The target is an ArnR1-like winged helix-turn-helix domain-containing protein from Methanosarcinaceae.

Target sequence: MEELIGFVTGNNNRKKLLSVLGSKKEMDADRIAKTMHVFRPSVDKIIEEMMEKELLERQGDNYRLTELGITVERTIQNI

Starting nanobody, numbered sequentially along the chain: QVQLVESGGGLVQAGGSLRLSCAASGSVSNIINMGWYRQAPGKQRELVAAILRSGRTFYADSVKGRFTISRDNAKNTVYLQMNSLKPGDTAVYYCNLLRRRDGDVPEYWGQGTQVTVSS

Predicted structure:
Amino acid sequence: MEELIGFVTGNNNRKKLLSVLGSKKEMDADRIAKTMHVFRPSVDKIIEEMMEKELLERQGDNYRLTELGITVERTIQNI
Amino acid sequence: QVQLVESGGGLVQAGGSLRLSCAASGSVSNIINMGWYRQAPGKQRELVAAILRSGRTFYADSVKGRFTISRDNAKNTVYLQMNSLKPGDTAVYYCNLLRRRDGDVPEYWGQGTQVTVSS
Repeated sequence: MEELIGFVTGNNNRKKLLSVLGSKKEMDADRIAKTMHVFRPSVDKIIEEMMEKELLERQGDNYRLTELGITVERTIQNI
Repeated sequence: QVQLVESGGGLVQAGGSLRLSCAASGSVSNIINMGWYRQAPGKQRELVAAILRSGRTFYADSVKGRFTISRDNAKNTVYLQMNSLKPGDTAVYYCNLLRRRDGDVPEYWGQGTQVTVSS
């Protein structure tokens, strides 16, 4: 858990992506980029990294937090 | 609506053991995880342990090897076995539950149970 929290909190864009999806939403990459105010290629890279850590999953053209991703997001909020 | 009922707290001497229980009732479908947080006076709240739907567990570094989280899915109950207790484990322990609904992840908290470890 601490390793995953450190991975997310060590990069502001990882924190932003986790917060934007917030366990409540799924979005495509264009909407994520618009909501985060981040350039699309940077968003695509963050998505890839988060999926590799199993924090994020794809649903068609949309992305959402996995159960692990939700757990990490809420742990960060609650500590 | 989910209600969490905690039990098993109390006063114990250092080196002793306690077992916390947290029973969930109400709308308990689609549980993502259950777990325990703790907060001592003047300190930040910290995650102690969590157990995911898959059975995967997580522990704070300060409790690894001493605490064990487990779950009875039939009863929607989570347990925290606390061994080799130290005065630094003194805190209010809160049960926490996350559910997934369509478009939402409701979060529920117990009222807390005091654990006091005397030297």

All structures here are computer models, so every effect on binding is a prediction rather than a measurement.

## Mutant 1: I32V+F58L

In the starting nanobody, our reference, Ile32 of CDR1 rests against the target's Glu67 and Ile70, while Phe58 of CDR2 covers Met1 and Leu68. Shrinking both is predicted to diminish binding greatly, and no reliable complex emerges. Lost hydrophobic contact is a plausible cause, though this pair cannot show which substitution matters.

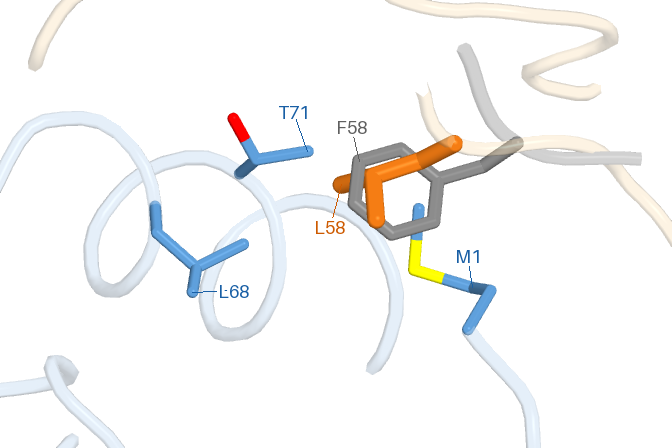
F58L beside target Met1, Leu68 and Thr71, with the old side chain gray, the new one orange and target residues blue. In every panel, a dashed line is a polar contact in that particular model; only those that persist from model to model count as bonds in the text.

## Mutant 2: L52V

The binder's Leu52, in CDR2, lies against Leu68 and Thr71 on a target helix. With valine there, predicted affinity is far lower. The model finds no convincing placement for the nanobody, leaving no contacts to explain the loss. In these surroundings, the position appears sensitive to even a conservative change.

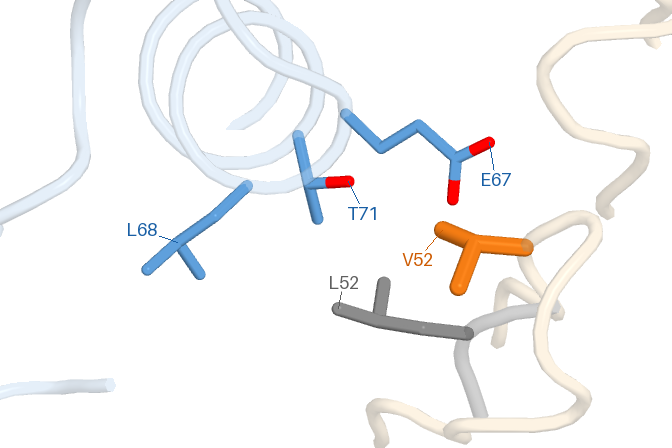
L52V with target Glu67, Leu68 and Thr71.

## Mutant 3: F58D+R100L

This mutant puts an acid in place of Phe58, which contacts the target's Met1 and Leu68, and removes CDR3's Arg100 from beside the like-charged target Arg64. The calculation strongly disfavors it and yields no dependable pose. Burying aspartate against a greasy patch could outweigh any relief from repulsion, although Leu100 may carry its own cost.

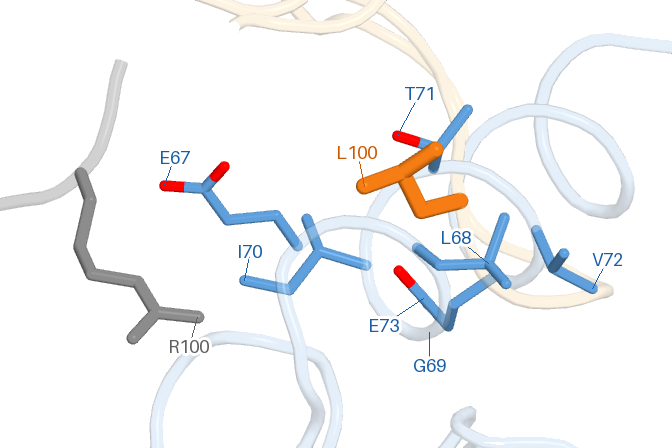
R100L overlaid on the reference pose, near target residues Glu67 through Glu73.

## Mutant 4: F58L+V105I

Phe58, over the target's Met1 and Leu68, becomes leucine. CDR3's Val105, which touches target Ser23, Ile70 and Arg74 and hydrogen-bonds to Arg74 through its backbone, becomes isoleucine. Predicted affinity is higher, and this mutant becomes the reference.

Both new residues keep the same partners. Isoleucine may fill its niche better, but neither substitution can claim the gain alone. Since Leu58 is acceptable here, suspicion for mutant 1 shifts toward I32V.

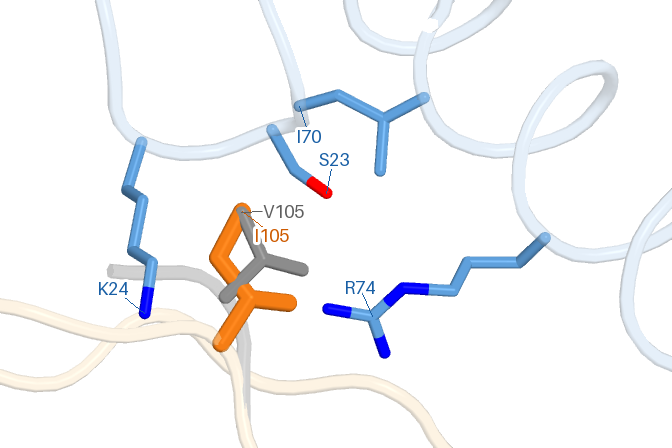
V105I among target Ser23, Lys24, Ile70 and Arg74.

## Mutant 5: G103P

Gly103, in CDR3, only grazes the target's Lys24. Proline is predicted to be very harmful, and the complex no longer models with confidence. Glycine permits backbone angles that proline's ring forbids, so the problem may lie in the shape of the loop.

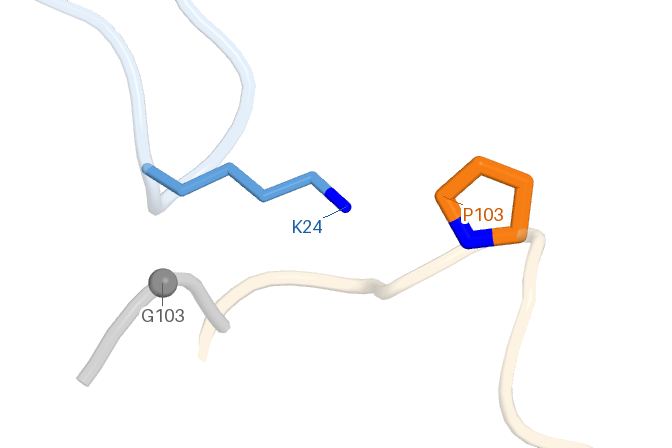
G103P superimposed on the reference pose, beside target Lys24.

## Mutant 6: L98I+G103M

Both substitutions fall in CDR3, where Leu98 leans on the target's Arg74 and Gly103 brushes Lys24. The pair is disfavored by the calculation.

The nanobody shifts. Ile98 reaches target Ile70 and Thr71 as well as Arg74, and binder Arg99 and Arg101 gain hydrogen bonds, while Met103 finds no stable partner. However, binder Ile32 leaves Glu67 and Ile70, and Tyr37 loses its hydrogen bond to target Asn78. The new contacts apparently fail to repay the old ones.

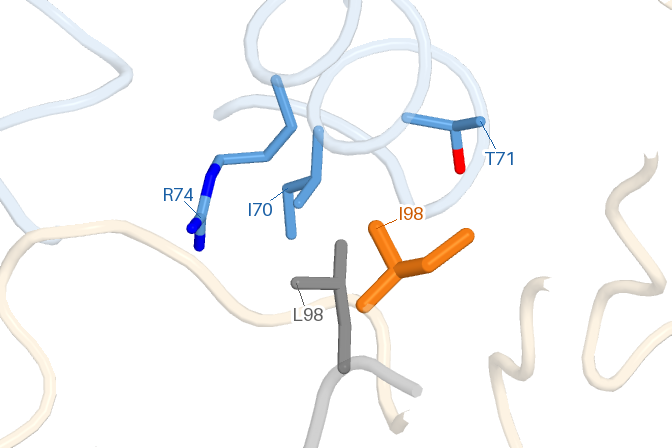
L98I with target Ile70, Thr71 and Arg74.

## Mutant 7: S54G+L58A

In CDR2, Ser54 skims the target's Glu67, and Leu58 contacts Met1 and Leu68. Trimming both lowers predicted affinity. Gly54 remains at the fringe, while Ala58 keeps Met1 but no longer reaches Leu68. That lost hydrophobic contact is the likeliest reason, though glycine could also loosen the loop.

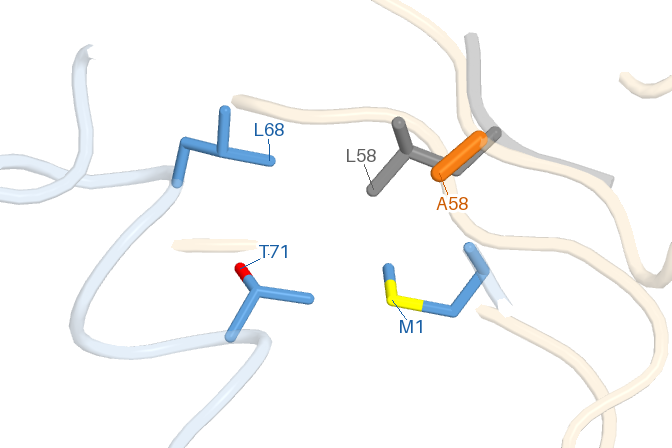
L58A near target Met1, Leu68 and Thr71.

## Mutant 8: R56S

CDR2's Arg56 forms a salt bridge with Glu54, in a loop of the target. Serine in its place is predicted to diminish binding. Short and uncharged, it makes no lasting contact with the target, which suggests that the salt bridge is worth keeping.

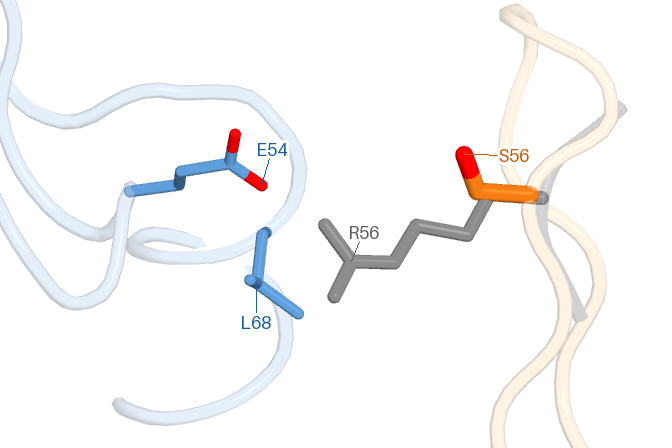
R56S with target Glu54 and Leu68.

## Mutant 9: R53A+E107R

In the current reference, CDR2's Arg53 makes only glancing contact with the target's Glu67, and CDR3's Glu107 hydrogen-bonds to Asn78. With alanine and arginine in their places, predicted affinity is much lower.

Ala53 gains a backbone hydrogen bond to Glu67, and Arg107 lies against target Arg74 and Ile79, bonding to their backbones. But Asn78 loses its hydrogen bonds with position 107 and with the framework residues Tyr37 and Arg45. The long arginine probably disrupts this polar cluster.

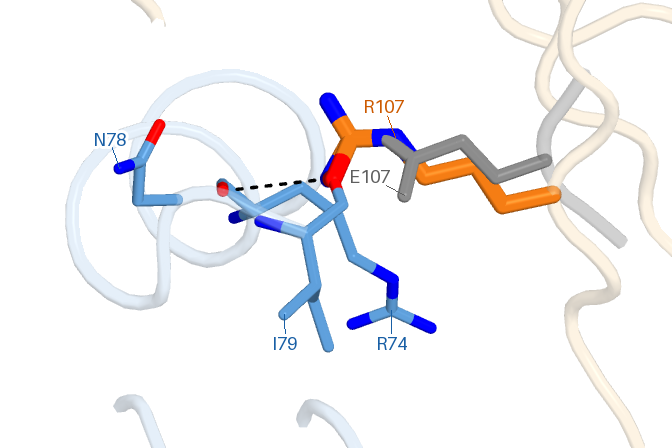
E107R beside target Arg74, Asn78 and Ile79.

## Mutant 10: L52E+R100H

The binder's Leu52 sits against target Glu67, Leu68 and Thr71, and its Arg100 lies near the positive Arg64. Swapping in glutamate and histidine is predicted to be very harmful.

Glu52 hydrogen-bonds to Thr71, but gives up Leu68 and brings a negative charge next to Glu67. His100 hardly touches Ile70. Binder Arg56 and Leu58 add some packing, while Ile32 loses Glu67. Repulsion and poorer hydrophobic contact at position 52 are the likely culprits.

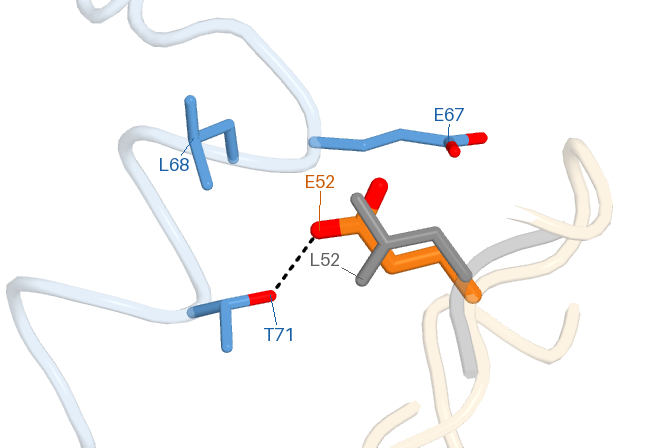
L52E with target Glu67, Leu68 and Thr71.

## Mutant 11: L52H+R56S

Histidine replaces Leu52 against the target's Glu67, Leu68 and Thr71, and serine replaces Arg56, the salt-bridge partner of target Glu54. The calculation strongly disfavors the pair and gives no trustworthy complex. R56S alone was less damaging, so the polar histidine ring probably adds a penalty where leucine fit.

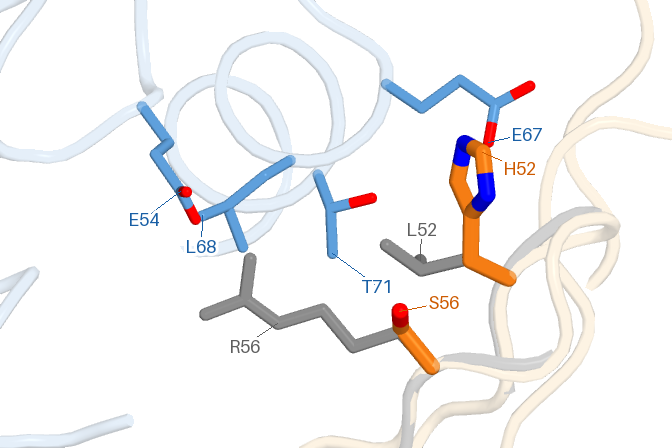
L52H+R56S laid over the reference pose, with target Glu54, Glu67, Leu68 and Thr71.

## Mutant 12: N96R+I105P

Within CDR3, Asn96 lightly touches the target's Asn78, while Ile105 contacts Ser23, Ile70 and Arg74 and makes a backbone hydrogen bond to Arg74. Predicted affinity falls sharply, with no credible pose to inspect. Proline lacks a backbone NH and could distort this stretch, and arginine could crowd Asn78. Either might be responsible.

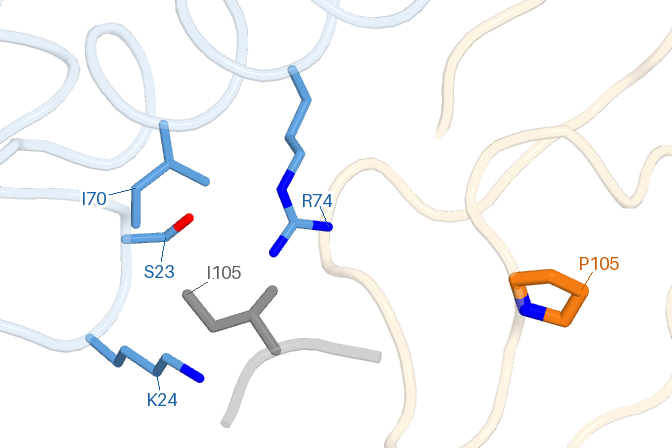
I105P placed on the reference pose, among target Ser23, Lys24, Ile70 and Arg74.

## Mutant 13: Y59I+L98Y

CDR2's Tyr59 brushes the target's Met1 and Glu2, and CDR3's Leu98 rests on Arg74. This pair of substitutions is predicted to diminish binding.

Ile59 still grazes Met1, Tyr98 keeps Arg74, and binder Leu58 picks up Thr71. Yet three other contacts disappear: binder Tyr37's hydrogen bond to Asn78, Leu52's packing on Thr71 and Ile105's on Arg74. The larger ring at 98 may be nudging its neighbors off the helix.

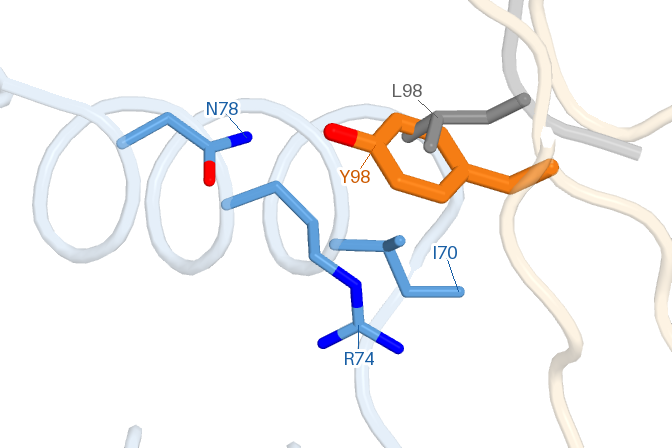
L98Y near target Ile70, Arg74 and Asn78.

## Mutant 14: S54N+R100W

The binder's Ser54 is in marginal contact with target Glu67, and its Arg100 sits close to target Arg64. Asparagine and tryptophan there give far lower predicted affinity and no well-defined complex, so contacts cannot explain the result. Three replacements for Arg100 have now appeared in strongly disfavored mutants, though always alongside another substitution.

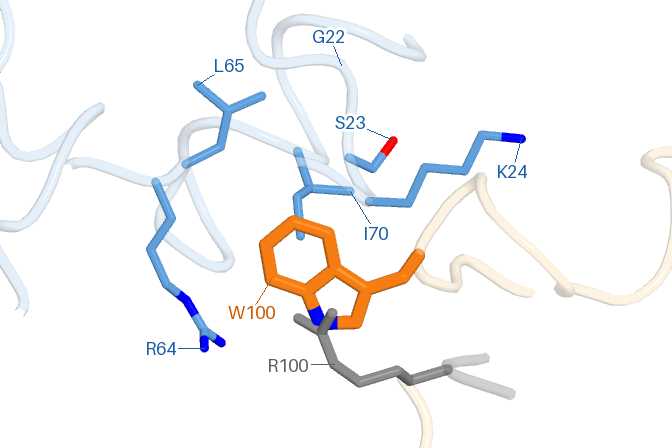
R100W overlaid on the reference pose, with target Gly22, Ser23, Lys24, Arg64, Leu65 and Ile70.

## Mutant 15: N33S

Asn33, in CDR1, hydrogen-bonds to the target's Thr71. Serine is predicted to boost binding, and the reference now carries N33S along with F58L and V105I.

Ser33 only just touches Thr71, so the contacts do not account for the gain. Perhaps a smaller side chain lets the surrounding residues settle more comfortably against the helix.

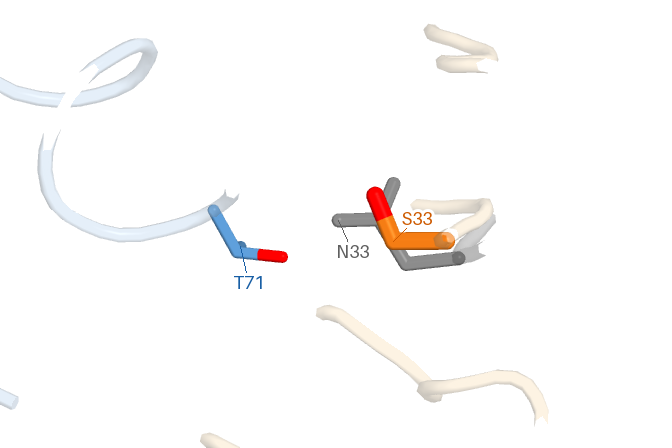
N33S beside target Thr71.

## Mutant 16: L52V+R53G

In this reference, the binder's Leu52 contacts target Leu68 and Thr71, and Arg53 lies against Glu67, forming a salt bridge. With valine and glycine, predicted affinity is much higher, and both substitutions are kept.

Val52 touches Glu67, Leu68 and Thr71, while Gly53 hardly meets Glu67. Binder Ser33 now hydrogen-bonds to and packs against Thr71, and Tyr37 gains contact with Thr75. Binder Leu47 loses Met1, and Asp61 loses both a backbone hydrogen bond and an unfavorable charge pairing with Glu2.

L52V alone was strongly disfavored in the starting nanobody, so context matters. Smaller residues at 33, 52 and 53 may together let the helix seat more snugly, but R53G is never tested alone, and positions 58 and 105 have also changed.

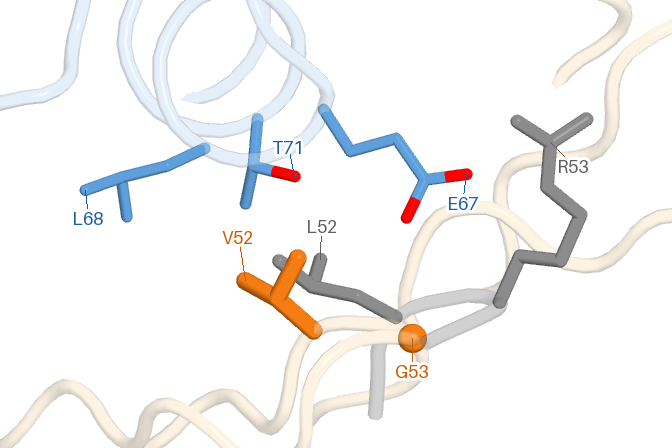
L52V+R53G with target Glu67, Leu68 and Thr71.

## What the target wants

The best design overall is mutant 16, carrying N33S+L52V+R53G+F58L+V105I. It has a confidently modeled interface and far higher predicted affinity than the starting nanobody.

Its sequence: QVQLVESGGGLVQAGGSLRLSCAASGSVSNIISMGWYRQAPGKQRELVAAIVGSGRTLYADSVKGRFTISRDNAKNTVYLQMNSLKPGDTAVYYCNLLRRRDGDIPEYWGQGTQVTVSS

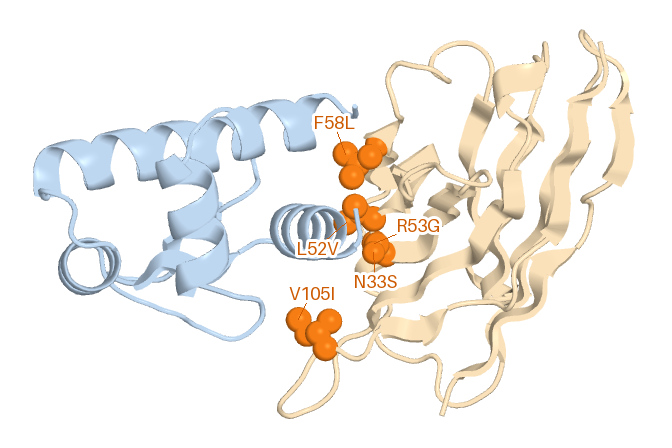
The whole final complex, with the target pale blue, the binder pale orange and side chains that differ from the start as orange spheres.

The predictions favor a binder that covers the target's helical face from Glu67 to Asn78 with medium-sized aliphatic side chains: Ile32 on Glu67 and Ile70, Val52 and Leu58 around Leu68, Leu98 on Arg74, and Ile105 on Ser23 and Ile70, with its backbone bonded to Arg74. Nearby, they favor a small polar Ser33 facing Thr71, and Gly53 in combination with Val52.

Polar contacts secure the edges. Target Asn78 is held by hydrogen bonds from binder Tyr37, Arg45 and Glu107, plus packing from Trp109, and all three mutants seen to lose the Tyr37 bond have lower predicted affinity. Arg56 supplies the long, positive side chain that target Glu54 appears to want. In the final model, binder Lys64 also pairs with Glu3, and the backbone of Gly103 bonds to Lys24.

The calculations argue against proline at 103 and shortening Arg56 to serine. Less directly, since these came in pairs, they disfavor glutamate or histidine at 52, aspartate or alanine at 58, valine at 32, tyrosine at 98, proline at 105, arginine at 107 and replacing Arg100. Above all, they favor small adjustments in fit that preserve the contacts along the helix, each judged in the company of its neighbors.